Client: The site on this Fibrobacter STAS domain-containing protein is largely helical, with greasy side chains interspersed among polar and charged ones. How does a nanobody cover the former without stranding the latter?

Consultant: We can judge that one step at a time, comparing each variant with the baseline, the best design so far. Every structure and outcome here is a prediction, with no measured affinity behind it.

Client: The target sequence is: MSEVDNLALEVTLKNSEDTPLLELTGRIVDADVKKFQRRIEQLYKKKHQQIVVDVSHATFMDSHGLGTIVYYHTLMQKEKRVLVILNANPDRASYLNRLFELTNLDKVLKIVQHL

The starting nanobody is: QVQLVESGGGSAQPGGSLRLSCAVSGSTSNIIAPGWFRQAPGKQRELVARILRARGFINYADSVKGRFTISRDNGWNTVYLQSNSLKPEDSAVYYCNVVTPDYERPSLDEYWGQGTQVTVSS

Here is the predicted structure of the unmutated complex.
Amino acid sequence: MSEVDNLALEVTLKNSEDTPLLELTGRIVDADVKKFQRRIEQLYKKKHQQIVVDVSHATFMDSHGLGTIVYYHTLMQKEKRVLVILNANPDRASYLNRLFELTNLDKVLKIVQHL
Amino acid sequence: QVQLVESGGGSAQPGGSLRLSCAVSGSTSNIIAPGWFRQAPGKQRELVARILRARGFINYADSVKGRFTISRDNGWNTVYLQSNSLKPEDSAVYYCNVVTPDYERPSLDEYWGQGTQVTVSS
């Protein structure tokens, strides 16, 4: 039986000039969400004006992962800072594209296909 | 499987209030984003309010901000829409919607209720 991909979440920090990018690869679920939460919290506390969360290679996200994104979106917006969600996957039927569309967060979050 | 049953619709005078309820049953533990939509005759279905289970983030349509409030019980078995300061343009069939992931087949499923009519007299 083909298993659903059990790729554990990898969180990679990539620095571009003055704009950190957290690349999320794999499934953003369960205890692995804490890995994402710790890394974005560290960047948030460093007072960057813009933080990019790259979900282009994420295959799944549970409610805690989604909740983390909206939490920092809200905090940063109040501080006139920007959380950018990079999703370069053009497939509108992909899980992440459908997730943002069906939850109506595509109308709330700043989601881009290219930086 | 998730089943949704709306109630609380009916007639109201302009400026009046109605409280809509959506009873959610079945496999409810994975629900991530209950919401309310509405559709008036000849118009496309539109979002009214959505509440995310995680952190309770809420998104309202501009046309209802300050007048409508989405809420839920502690168990997420009932989702409410308190509709105040009703206007004739709020007349529509109101639909409850939930979004659930399917972990066995990575996909997102939507479930819709049958709708409840809200009529605000002119």

Numbering runs sequentially along each chain, with no antibody scheme, and all substitutions are in the binder. Is binding preserved, improved or reduced following L52I+N59Y?

Consultant: Preserved, in the prediction, so the baseline stays. In CDR2, isoleucine 52 keeps leucine's contacts with target T103 and L105 and trades V70 for L66. Tyrosine 59 rests on target V108, as asparagine does. Similar hydrophobic coverage probably explains the tie.

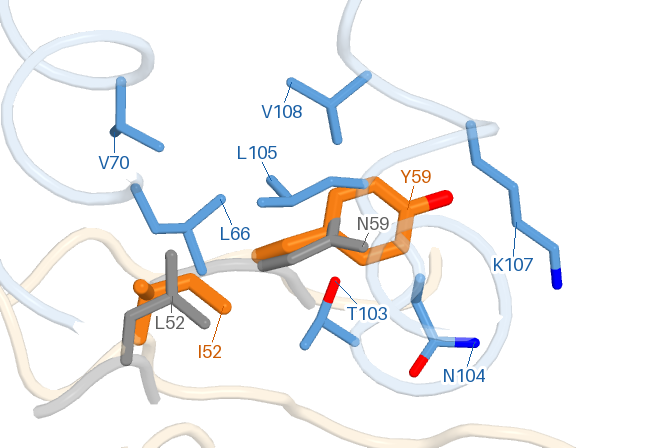
L52I+N59Y near target L66, V70, T103, L105 and V108, with old side chains gray, new ones orange and target residues blue. In every panel, a dashed line is a polar contact in that particular model; the text follows the consensus of the predictions, so the two can differ.

Client: Up, down or flat: binding after F57Q+Y103R?

Consultant: Predicted sharply down. Binder F57 in CDR2 spans target V70, L105 and V108, whereas glutamine reaches only V70. In CDR3, arginine 103 gives up tyrosine's packing on target F60 for a salt bridge with D30. That charge pair apparently cannot repay the lost nonpolar contact.

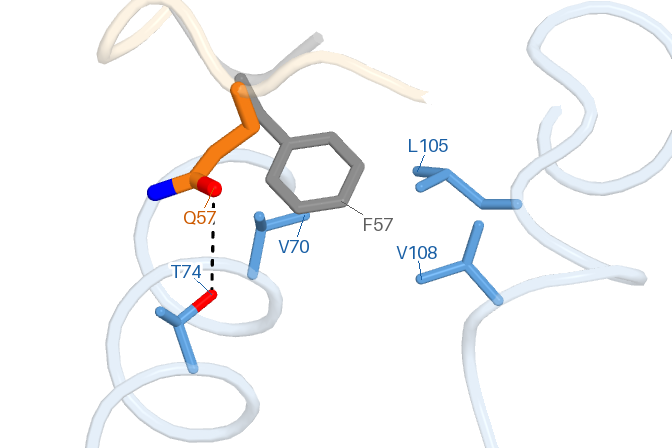
F57Q beside target V70, T74, L105 and V108.

Client: Is the E104T variant worse at binding than the baseline?

Consultant: No, they're predicted to be comparable, and the baseline stands. Neither side chain at this CDR3 position touches the target steadily. Binder P101 loses contact with target F60, at no evident cost.

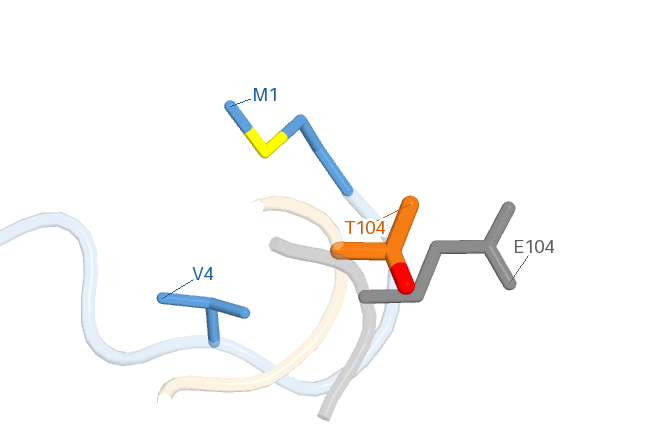
E104T with target M1 and V4.

Client: Should E104T+P106E be considered a downgrade?

Consultant: No, a predicted upgrade, and it becomes the baseline. Binder P106 only grazes target R27, F60 and Y95; glutamate forms a salt bridge with R27 and lies against F60, although binder L52 leaves target V70. Since E104T alone is neutral and still makes no steady contact, the new charge pair is the likely cause.

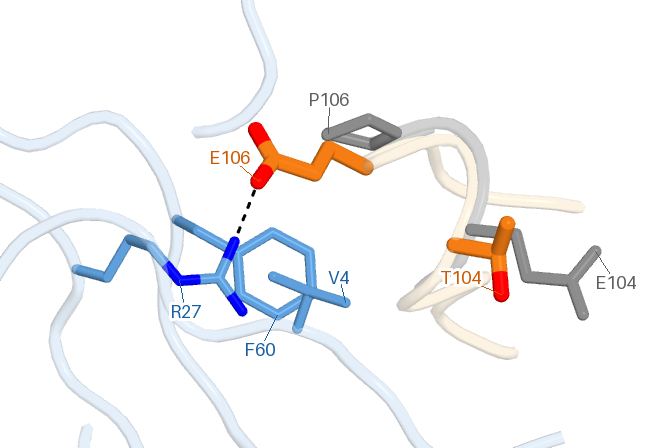
E104T+P106E with target V4, R27 and F60.

Client: How would you characterise the impact of I32L+D102R on the bound state?

Consultant: Its predicted stability is essentially unaltered, so neither is kept. In CDR1, leucine 32 adds target L66 and T103 to isoleucine's contact with S63. Binder position 102 merely brushes target F60 with either charge. The extra contacts bring no net gain.

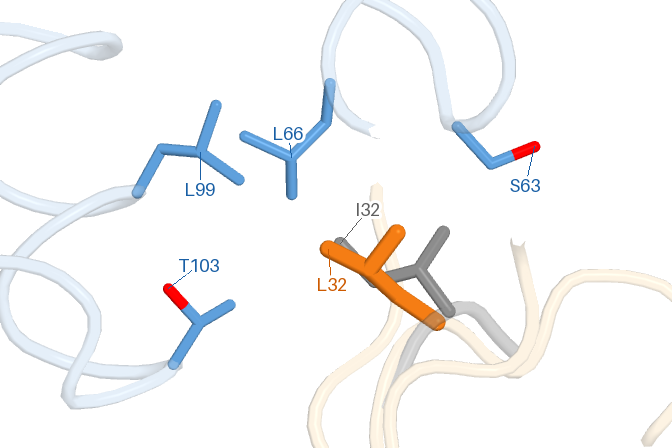
I32L among target S63, L66, L99 and T103.

Client: How does A33W+L52E compare with the baseline in affinity?

Consultant: It falls far short in the model. Tryptophan 33 in CDR1 extends beyond alanine's target T103 to L66 and L105, while glutamate 52 abandons T103 and L105 and only skims S63 and G67. Binder A54, F57 and V99 lose contacts too. Crowding, a charge beside a greasy patch, or both could be responsible.

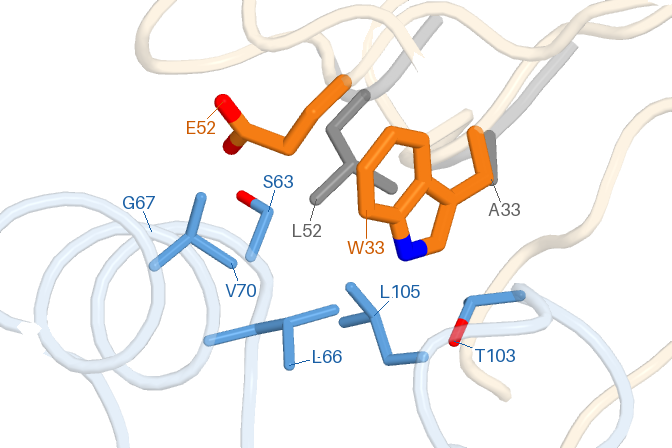
A33W+L52E near target S63, L66, G67, T103 and L105.

Client: Does I32F+A54L preserve, improve or reduce binding?

Consultant: It reduces predicted binding. Phenylalanine 32 leaves target S63 for L66, L99 and T103. Leucine 54 in CDR2 keeps S63 and adds L66 and G67, while binder R55 loses G67. The added bulk may disturb the fit against this helix.

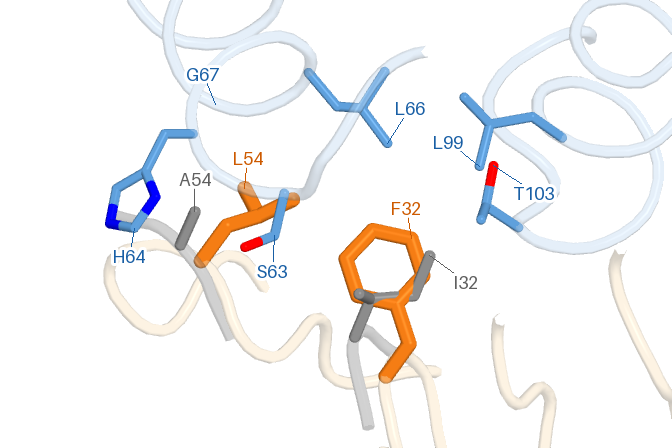
I32F+A54L with target S63, L66, G67, L99 and T103.

Client: Up, down or flat after V99D+E106Y?

Consultant: Far down, and the prediction settles on no reliable binding arrangement, so new contacts can't be described. In the baseline, CDR3's V99 sits against target L102 and E106 pairs with target R27. Putting a charge by that leucine and removing arginine's partner are both plausible costs.

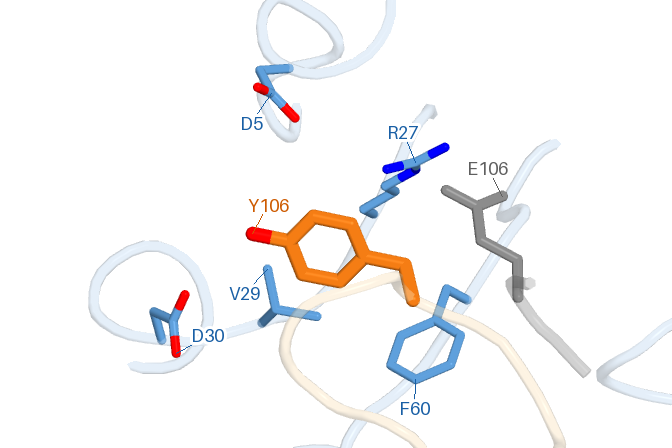
E106Y with target R27, D30 and F60.

Client: Is I32H+E110S worse than the baseline?

Consultant: Yes, predicted worse. Histidine 32 keeps target S63, adds D62 and L99, and hydrogen-bonds to Y95. Serine 110 in CDR3 settles against target L102, which glutamate hardly reaches, and binder N59 picks up target V108. These added contacts don't explain the decline.

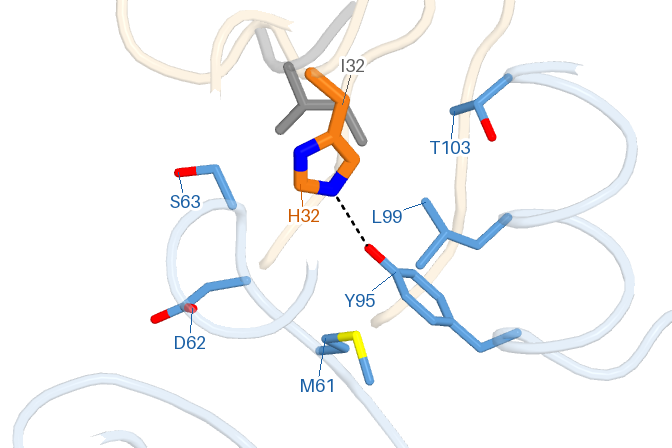
I32H near target D62, S63, Y95 and L99.

Client: Would A33N count as a downgrade?

Consultant: Yes, a predicted downgrade. Asparagine touches target T103 just as alanine does, but its neighbours suffer. Binder R50 loses its hydrogen bond to the target L102 backbone while gaining packing on N104, and binder L52 exchanges target T103 and L105 for V70. This suggests that a larger, polar residue at 33 unsettles CDR2.

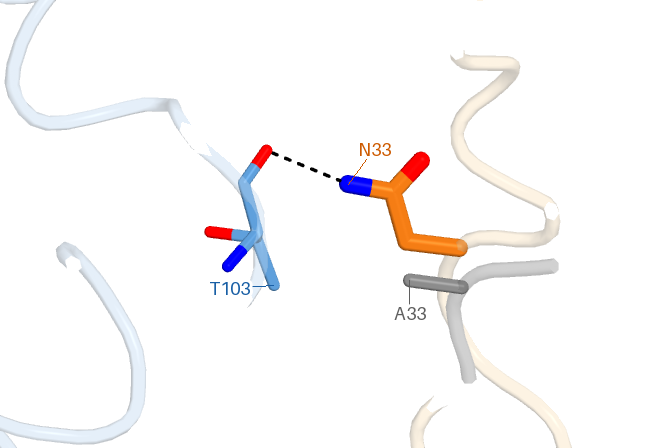
A33N beside target T103.

Client: What does F57Y+Y103L do to the bound state?

Consultant: It is predicted to destabilise it. Tyrosine 57 retains target V70 and L105 but loses V108, and binder L52 slips off target T103 and L105. Leucine 103 keeps target F60 but lacks tyrosine's contact with D62. The hydroxyl may suit the greasy patch poorly, though either substitution could be at fault.

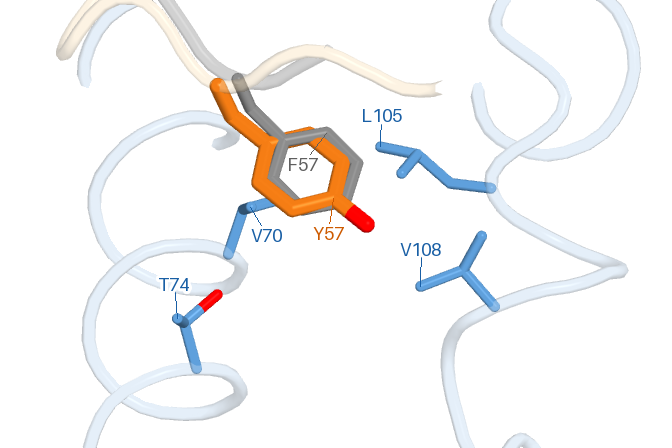
F57Y with target V70, T74, L105 and V108.

Client: How does the affinity of R50H+L52D compare with the baseline's?

Consultant: It is predicted to fall well short. Binder R50 in CDR2 hydrogen-bonds to target N104 and the L102 backbone; the shorter histidine just rests on L105. Aspartate 52 leaves target T103 and L105 for G67, and binder F57 also loses L105. New contacts elsewhere seemingly cannot replace the hydrogen bonds and hydrophobic cover.

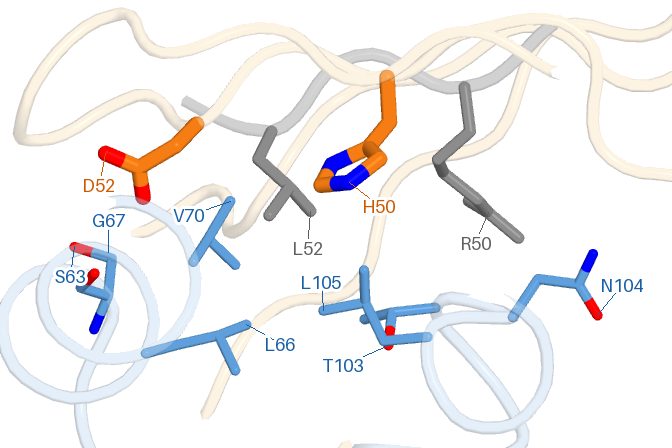
R50H+L52D near target G67, T103, N104 and L105.

Client: Is binding preserved, improved or reduced with Y103M+E110M?

Consultant: Reduced, by prediction. Methionine 103 holds target F60 but drops D62, methionine 110 moves onto target L102, and binder L52 regains target V70. Every replacement of binder Y103 so far accompanies a decline, hinting that tyrosine matters, but none comes alone.

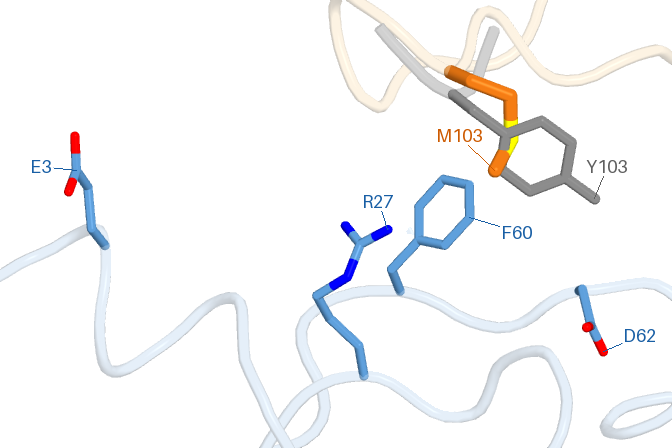
Y103M with target R27, F60 and D62.

Client: Up, down or flat with P101L?

Consultant: Predicted strongly up, making this the baseline. Proline in CDR3 touches only target F60, whereas leucine reaches F60, D62 and Y95. Binder L52 regains target V70 and binder E110 settles on target L102, though binder Y103 releases F60. Leucine probably fills the space by the aromatic rings better, and removing proline may also relax the loop.

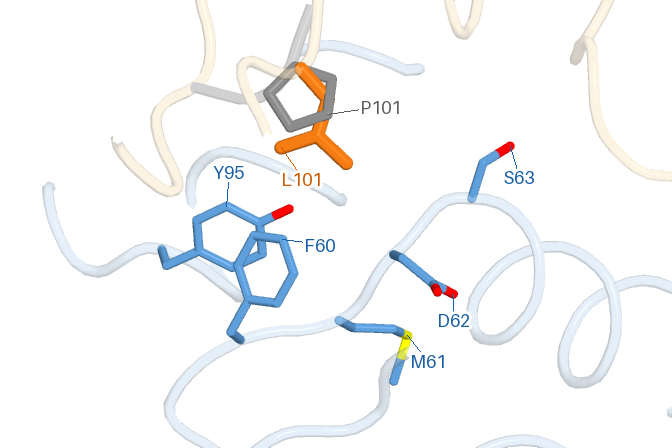
P101L among target F60, D62 and Y95.

Client: Does F57L+V99E bind worse than this baseline?

Consultant: Yes, far worse in the prediction. Leucine 57 keeps only target V70, losing L105 and V108, so being hydrophobic seems insufficient without the ring's reach. Glutamate 99 still touches target L102 but brings a charge to it, and binder E110 loses that contact. Extra packing by binder A33 and R50 doesn't compensate.

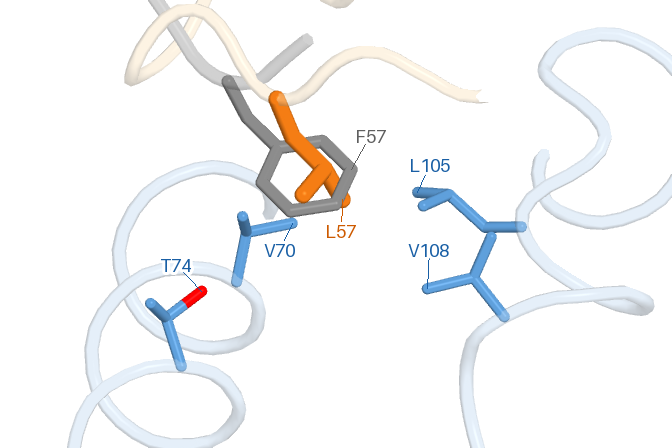
F57L beside target V70, T74, L105 and V108.

Client: Should I regard I32T+L108M as a downgrade?

Consultant: Yes, a computed downgrade. Threonine 32 still meets target S63. Methionine 108 in CDR3 retains leucine's packing on target Y95, R98 and L99 and its backbone hydrogen bond to R98, and adds L102. However, binder L101 shifts from target F60 and Y95 to L99, which may be the cost.

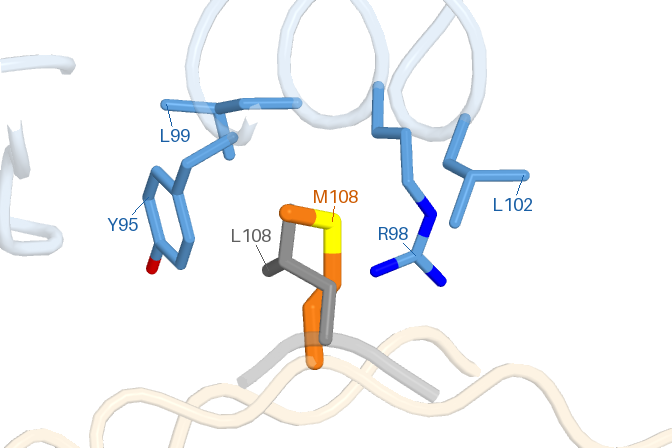
L108M with target Y95, R98, L99 and L102.

Client: Which design comes out best?

Consultant: The one carrying P101L+E104T+P106E, all in CDR3. It is predicted to bind far better than the start, with a confidently modelled interface.

Its sequence is: QVQLVESGGGSAQPGGSLRLSCAVSGSTSNIIAPGWFRQAPGKQRELVARILRARGFINYADSVKGRFTISRDNGWNTVYLQSNSLKPEDSAVYYCNVVTLDYTRESLDEYWGQGTQVTVSS

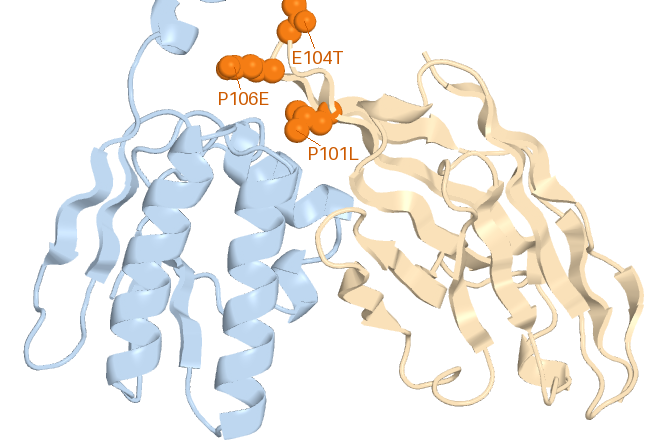
The final complex, with the target pale blue, the binder pale orange and the side chains that differ from the start as orange spheres.

Client: So what does this target want from a binder?

Consultant: The predictions favor hydrophobic cover with a few well-placed polar partners. In CDR2, that means phenylalanine at 57 over target V70, L105 and V108, leucine or isoleucine at 52, and arginine at 50 hydrogen-bonding to target N104 and the L102 backbone.

In CDR3, the best-supported gains are leucine at 101, against target F60 and Y95, and glutamate at 106, paired with target R27. The predictions also favor retaining binder V99 against target L102, binder L108 along target Y95, R98 and L99, and probably binder Y103 by target D62. In CDR1, they favor alanine at 33 and isoleucine or leucine at 32.

Avoid acidic residues at binder 52 and 99, extra bulk at 33 or 54, and replacing F57, bearing in mind that most of these warnings come from paired substitutions. Added contacts alone often bring no predicted gain, particularly when they displace a neighbour's.